Substitutions in a minibinder against an RsbV-like protein

The target was an RsbV-like protein from Actinomycetes: MAVSSTSTLVDRTDESPATFATRWLPPSTAVISAKGEIDAVNAAEFAQYALRHTAEAERVAVDLTDVEFFGTAGFSALTAVDQHCSATNTEWVLVPSKAVNRLLRICDPDSALHTCYSVAAALSTLNGKTPLLQLVTKSR

The starting design was a three-helix minibinder of 63 residues: SSEFARFYARSAEELKERGIKSESLERLMELDLSRGYSKEQRAAVRAAFESVLREVRRREAAQ

A model of the two together, with the target as the first chain:
């Protein structure tokens, strides 16, 4: 076991086992990414980050491809995103890693959350599902 | 911390409300406890899941 990696630090507010990023793809599509580990220490931070950027988009892909650990608290964050998107009529899709899929098989056995195997597939699904809506001449 | 414990208790309660079975709750607890949480954090995780498990198991036994 690694020597207590946190034994020398007392400032926990700046430590995060994950990094988050958002890439914008016109029109109004966000790819929200996380990399690393999502557990109860940072799940609220992940949720807040994802919700902030989801509120700015009409279509969202949540890319967890590079997430190496995903626990119950992470699932709670995804539920919050799902509830927000449902309330705002925002289309969204999740791209899980192996770790995320393991948890979803337990927490989401009925596959209520929509998933795709890759970001490319997720973007194709989001665009394919709205080609008629894209004919509505909203600002791009 | 107490915020960690309260968040986790809410998370476990939500799983109960979604109808997750006791067997699955046990697997989730084992997964979460595999994390390098502090001793106090692990106790909070265990407490949250055991509280929910007691209720879920009671429901399952009554069926």
């Amino acid at each position: 076991m690694a020597v207590s990696s946190t034994s020398t630090l007392v400032d926990r507010t700046d430590e995060s086992p994950a990094t988050f990023a958002t890439r914008w793809l016109p029109p109004s599509t966000a790819v929200i990414s996380a990399k690393g580990e999502i557990d109860a220490v940072n799940a609220a931070e992940f949720a807040q980050y994802a919700l902030r950027h989801t509120a700015e988009a009409e279509r969202v892909a949540v890319d967890l491809t590079d997430v190496e650990f995903f626990g119950t608290a992470g699932f709670s964050a995804l539920t919050a995103v799902d509830q927000h998107c449902s309330a705002t009529n925002t289309e969204w899709v999740l791209v899980p890693s192996k770790a995320v899929n393991r948890l979803l098989r337990i927490c989401d056995p009925d596959s209520a959350l929509h998933t795709c195997y890759s970001v490319a597939a997720a973007l194709s699904t989001l665009n394919g599902k709205t080609p008629l809506l894209q004919l509505v001449t909203k600002s791009r | 911390s107490s915020e960690f414990a309260r968040f986790y208790a809410r998370s476990a309660e939500e799983l109960k409300e979604r109808g997750i079975k006791s067997e699955s709750l046990e697997r989730l607890m084992e997964l979460d406890l595999s994390r390098g949480y502090s001793k106090e954090q692990r106790a909070a995780v265990r407490a949250a899941f055991e509280s929910v498990l007691r209720e879920v198991r009671r429901r399952e036994a009554a069926q």

The site had a largely hydrophobic patch, where target T72, F75, L103, I106 and C107 met binder L15, I20 and L28, and binder D32 hydrogen-bonded to target T72. Beside it, an acidic target loop carrying E37, D39 and A40 received binder F4, Y8, R35 and Y37. All structures and binding effects described here were computed, and none was measured in a laboratory.

Trial 1 made F4Y+L28E in the starting design, and predicted binding was much weaker. Binder F4 had rested on target A40, and binder L28 against target L103, I106 and C107. The variant could not be placed reliably. Burying a carboxylate among nonpolar side chains was the likelier problem, although the two substitutions were not separated.

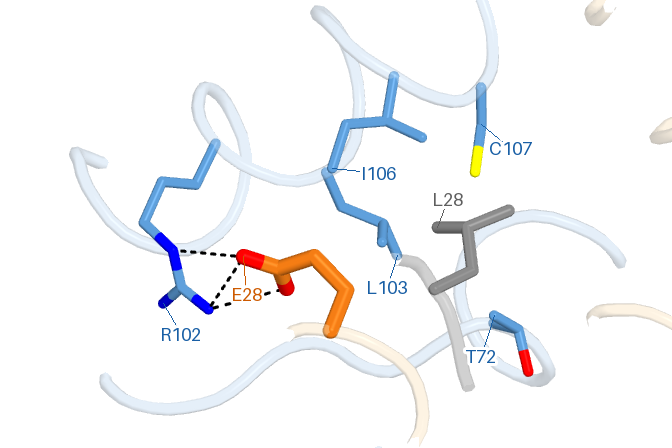
Binder L28E near target L103, I106 and C107, with the old side chain gray, the new one orange and target residues blue. The close-ups each come from a single predicted structure, whose polar contacts are dashed; only those that persist from model to model count as bonds in the text.

Trial 2, R18T+Y37R+Q41M, sharply lowered predicted affinity. Binder R18 had lain against target F75 and formed a salt bridge with D108, and threonine did neither. Binder R37 traded the tyrosine's hydrogen bond to the target A40 backbone for salt bridges with E37 and D39, while binder M41 reached target A40. The binder shifted, its I20 leaving target C107 and its R35 losing the bridge to target D39. The new charge pairs apparently did not make up for these losses.

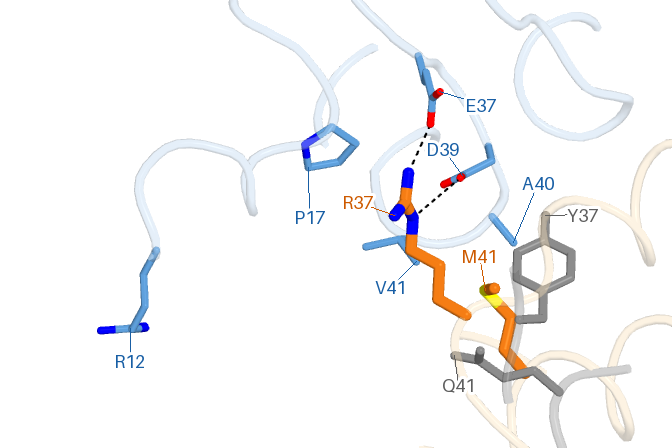
Binder Y37R+Q41M beside target E37, D39, A40 and V41.

With R27E in trial 3, predicted binding was essentially unchanged, and the starting sequence remained the working design. Both side chains leaned on target I106, which suggests that this contact used their aliphatic stems and depended little on charge.

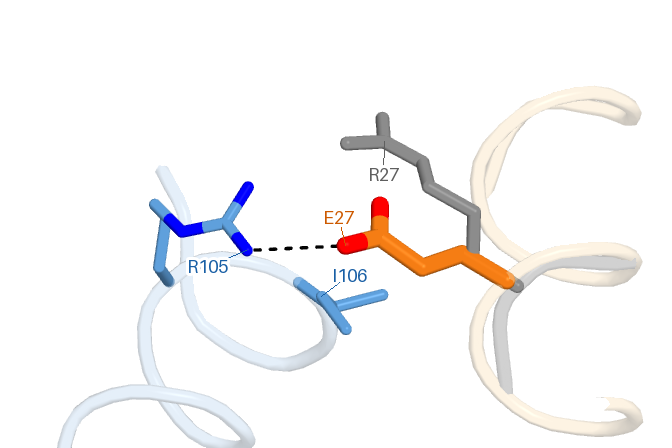
Binder R27E next to target R105 and I106.

Trial 4 combined S11L+E14G+A61D and improved predicted binding, so it became the working design. Binder position 11 exchanged a hydrogen bond to target S76 for nonpolar contact with T72 and A73, while binder L15 lost target F75. Binder E14 had only grazed target S76 and T79, and neither G14 nor either residue at binder position 61 engaged the target consistently. The leucine's packing may have helped, but this trial alone could not divide the credit.

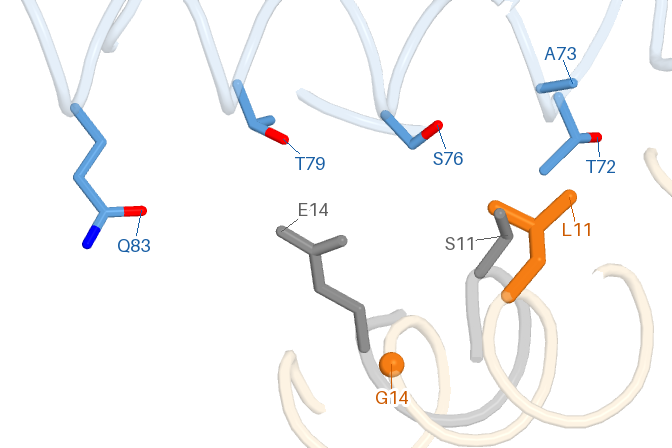
Binder S11L+E14G with target T72, A73, S76 and T79.

Trial 5 restored the glutamate with G14E, and the predicted effect was strongly negative. No dependable bound arrangement emerged. Glycine was thus preferred here despite making no lasting contact and usually being the poorer helix former, a result the contacts did not explain.

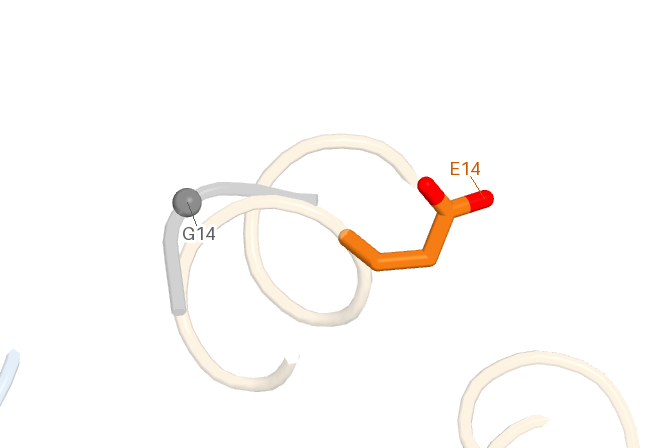
Binder G14E, with the variant superimposed on the earlier design's pose and no target residue close enough to draw.

In trial 6, Y8A+Y37N greatly reduced predicted binding. Binder Y8 had touched target A40, while binder Y37 had covered target D39, A40 and V41 and hydrogen-bonded to the A40 backbone. The variant's placement was uncertain. Removing both rings probably took away too much of the surface that fitted this loop.

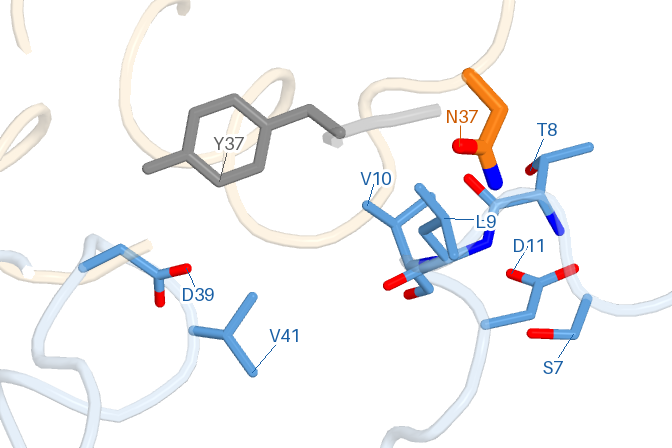
Binder Y37N overlaid on the earlier design's pose, near target S7 to D11, D39 and V41.

Trial 7 made the reversion L11S, and predicted affinity was far lower. The leucine's contact with target T72 and A73 disappeared, and the binder moved until its S11 just brushed target I106 and C107. Binder F7 and Y37 also came away from target A40. In this background, the leucine seemed to hold the first helix in register.

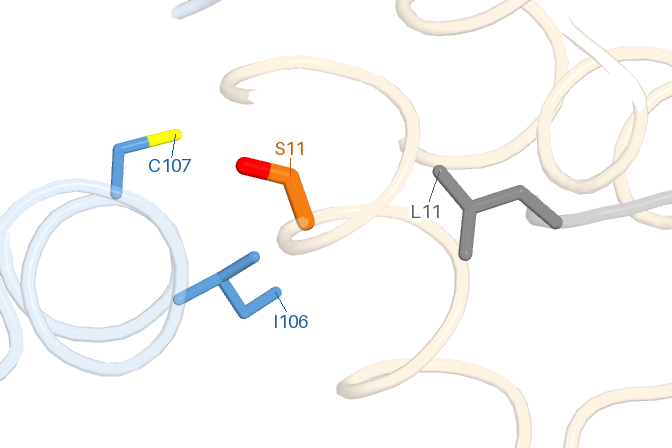
Binder L11S near target I106 and C107, with the old binder superimposed on the new pose.

Trial 8, Y8M+L11S, gave stronger predicted binding and became the working design. Where binder Y8 had met target A40, M8 lay against T72, and binder S11 regained its hydrogen bond to target S76. Binder F4 picked up target V41, binder F7 moved from target A40 to A43 and A44, and binder Y37 lost its packing against target A40. Only Y8M distinguished this variant from that of trial 7, so the methionine made the difference. Its flexible chain may have supplied the T72 contact that the leucine had provided.

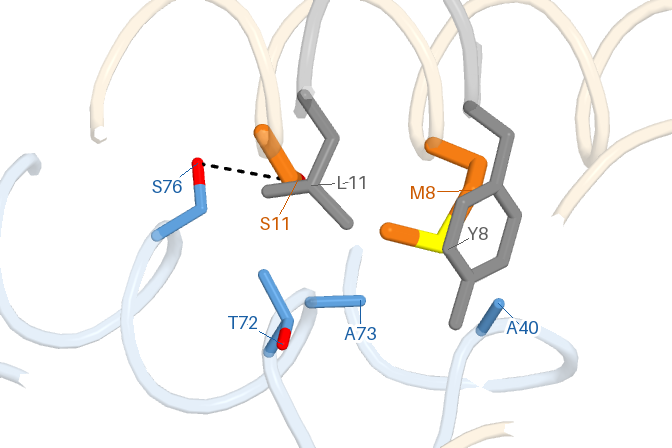
Binder Y8M+L11S with target A40, T72, A73 and S76.

F7N+L53K, in trial 9, left predicted binding about the same and was not kept. Binder F7 had covered target A43, A44 and A73, whereas asparagine merely skimmed A40. Binder position 53 stayed clear of the interface, and binder S11 swapped its bond to target S76 for contact with A73. The ring looked dispensable, unless the lysine masked its loss.

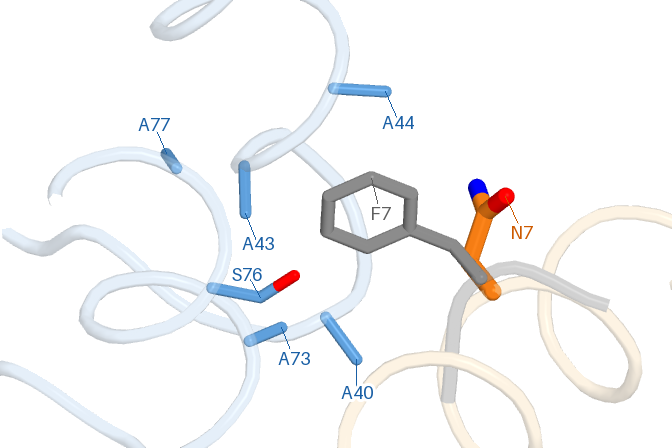
Binder F7N among target A40, A43, A44 and A73.

Trial 10 introduced L28F+R35M, which was predicted to impair binding severely. Binder L28 had fitted against target L103, I106 and C107, and binder R35 had lain along target F69 while pairing with E37 and D39. No trustworthy complex was obtained. The phenyl ring may have crowded the hydrophobic patch, and methionine cannot form salt bridges, so either substitution could have been responsible.

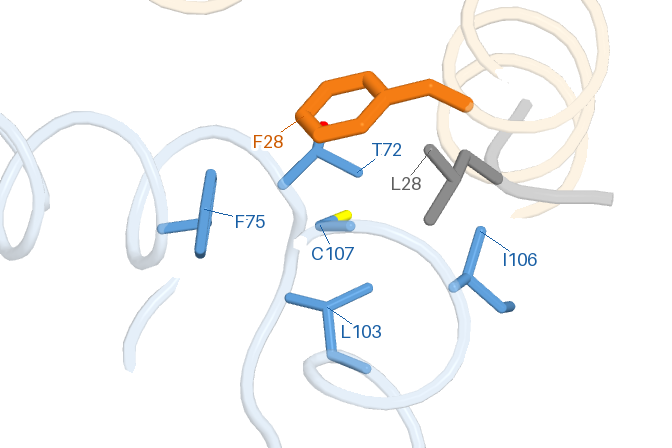
Binder L28F with target T72, F75, L103, I106 and C107.

For F7H+L28K in trial 11, predicted binding was much weaker. Histidine replaced the ring over target A43, A44 and A73, lysine replaced the leucine facing target L103, I106 and C107, and the binder found no convincing position. Together with the glutamate and phenylalanine variants, this suggested that binder position 28 suits a medium-sized aliphatic residue, although each had a second substitution.

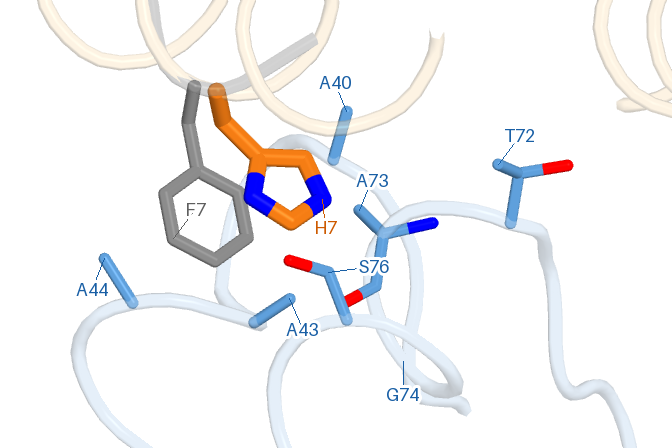
Binder F7H overlaid on the earlier design's pose, near target A40, A43, A44 and A73.

Trial 12 tested E50D, and predicted affinity was far lower. Binder E50, in the third helix, had made no persistent target contact. The aspartate touched target F69, but in a different binding arrangement. Its lower helix propensity might have mattered, though the contacts offered no clear cause.

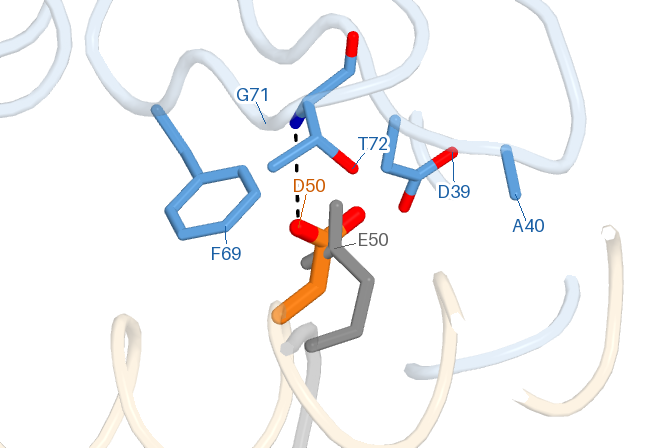
Binder E50D near target D39, F69 and T72, with the old binder superimposed on the new pose.

Trial 13 applied G14E to the working design carrying M8 and S11, and predicted binding was greatly reduced. As in trial 5, replacing a glycine with no regular target partner left the complex poorly defined. The unexplained preference therefore held in both backgrounds.

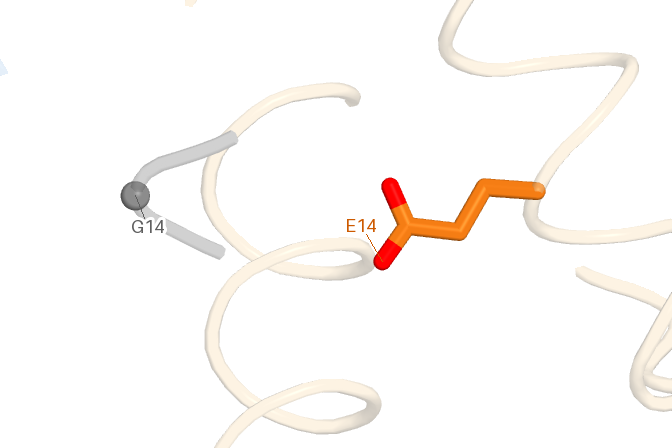
Binder G14E overlaid on the earlier design's pose, with no target residue near enough to show.

In trial 14, E3M had a large negative predicted effect. Binder E3 had not engaged the target consistently, and the variant could not be positioned with confidence, so the contacts gave no reason. A glutamate near the start of a helix can stabilize it through the helix dipole, and that support may have been lost.

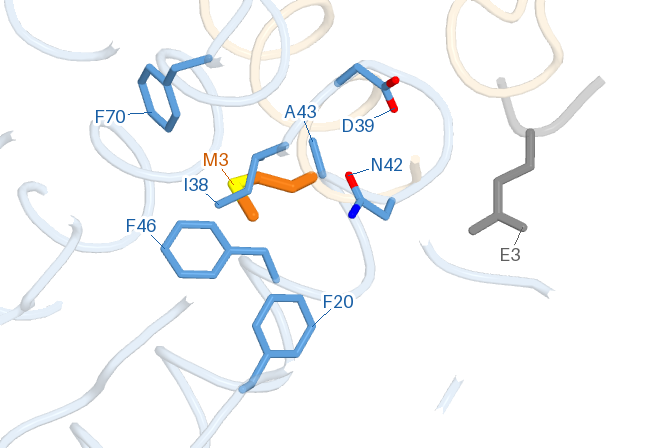
Binder E3M overlaid on the earlier design's pose, near target I38, D39, N42, A43 and F46.

Trial 15, F7T, was predicted to improve binding and was carried into the working design. The ring's contact with target A43, A44 and A73 gave way to a glancing approach to A40, A44 and A73. Binder L28 now reached target T72, while binder S11 lost its hydrogen bond to target S76. A smaller residue may have let the binder settle onto the hydrophobic patch. Size may not be the whole reason, since asparagine, tested with L53K, had brought no gain.

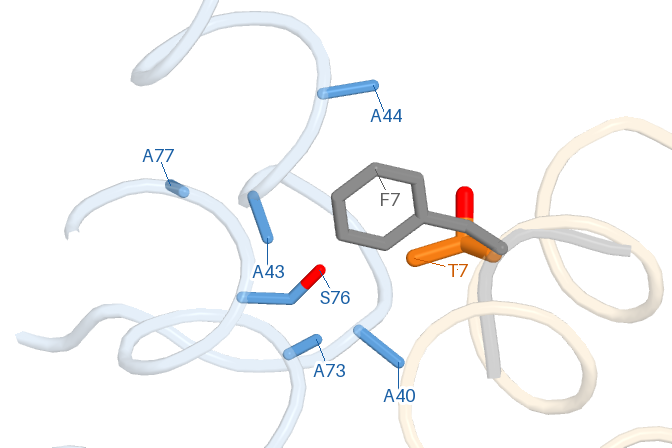
Binder F7T beside target A40, A43, A44 and A73.

With L15H in trial 16, predicted binding was weaker, and the leucine was retained. Binder L15 had spanned target T72, F75 and C107, and histidine kept F75 and C107 but lost T72. Binder L28 also lost target L103, although binder L31 gained target R102 and L103. The polar ring probably suited this nonpolar surface less well.

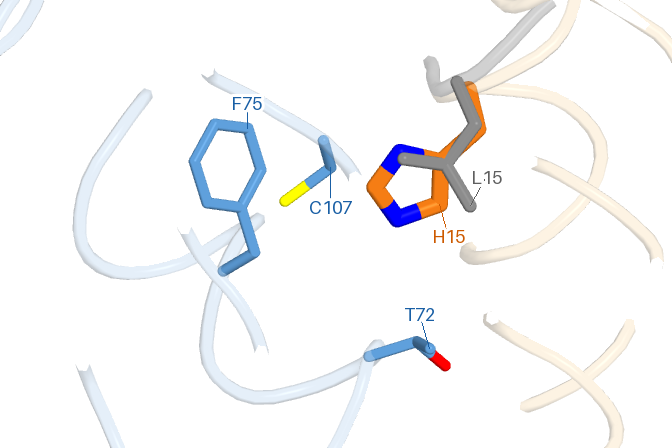
Binder L15H with target T72, F75 and C107.

The best design overall came from trial 15. It differed from the start by F7T+Y8M+E14G+A61D and had much stronger predicted binding, with a confidently modelled interface: SSEFARTMARSAEGLKERGIKSESLERLMELDLSRGYSKEQRAAVRAAFESVLREVRRREDAQ

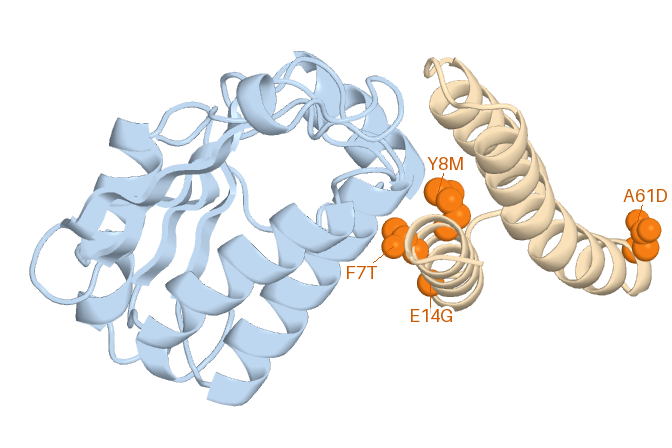
The whole final complex, with the target pale blue, the binder pale orange and side chains that differ from the start as orange spheres.

For this target, the predictions favor aliphatic side chains at binder positions 15 and 28, covering target T72, F75, L103, I106 and C107. Polar contacts surround that patch: arginine at binder position 18 pairs with target D108, arginine at binder position 35 pairs with target E37 and D39, and binder Y37 lies along the acidic loop and bonds to the target A40 backbone. Of these positions, only 15 was changed alone. Binder D32 and F49 on target T72, binder I20 on target C107 and binder L31 on target F69 also form part of the modelled interface but were never varied.

Along the binder's first helix, the predictions favor a small threonine at position 7, a flexible methionine at 8 and glycine over glutamate at 14. Serine serves at 11 alongside M8, whereas leucine is preferred alongside Y8. In the second helix, position 27 accepts either charge. The predictions argue against histidine at 15 and, less directly, against charge or extra bulk at 28 and removal of binder R18, R35 or Y37. They also favor keeping binder E3 and E50, even though neither holds the target directly.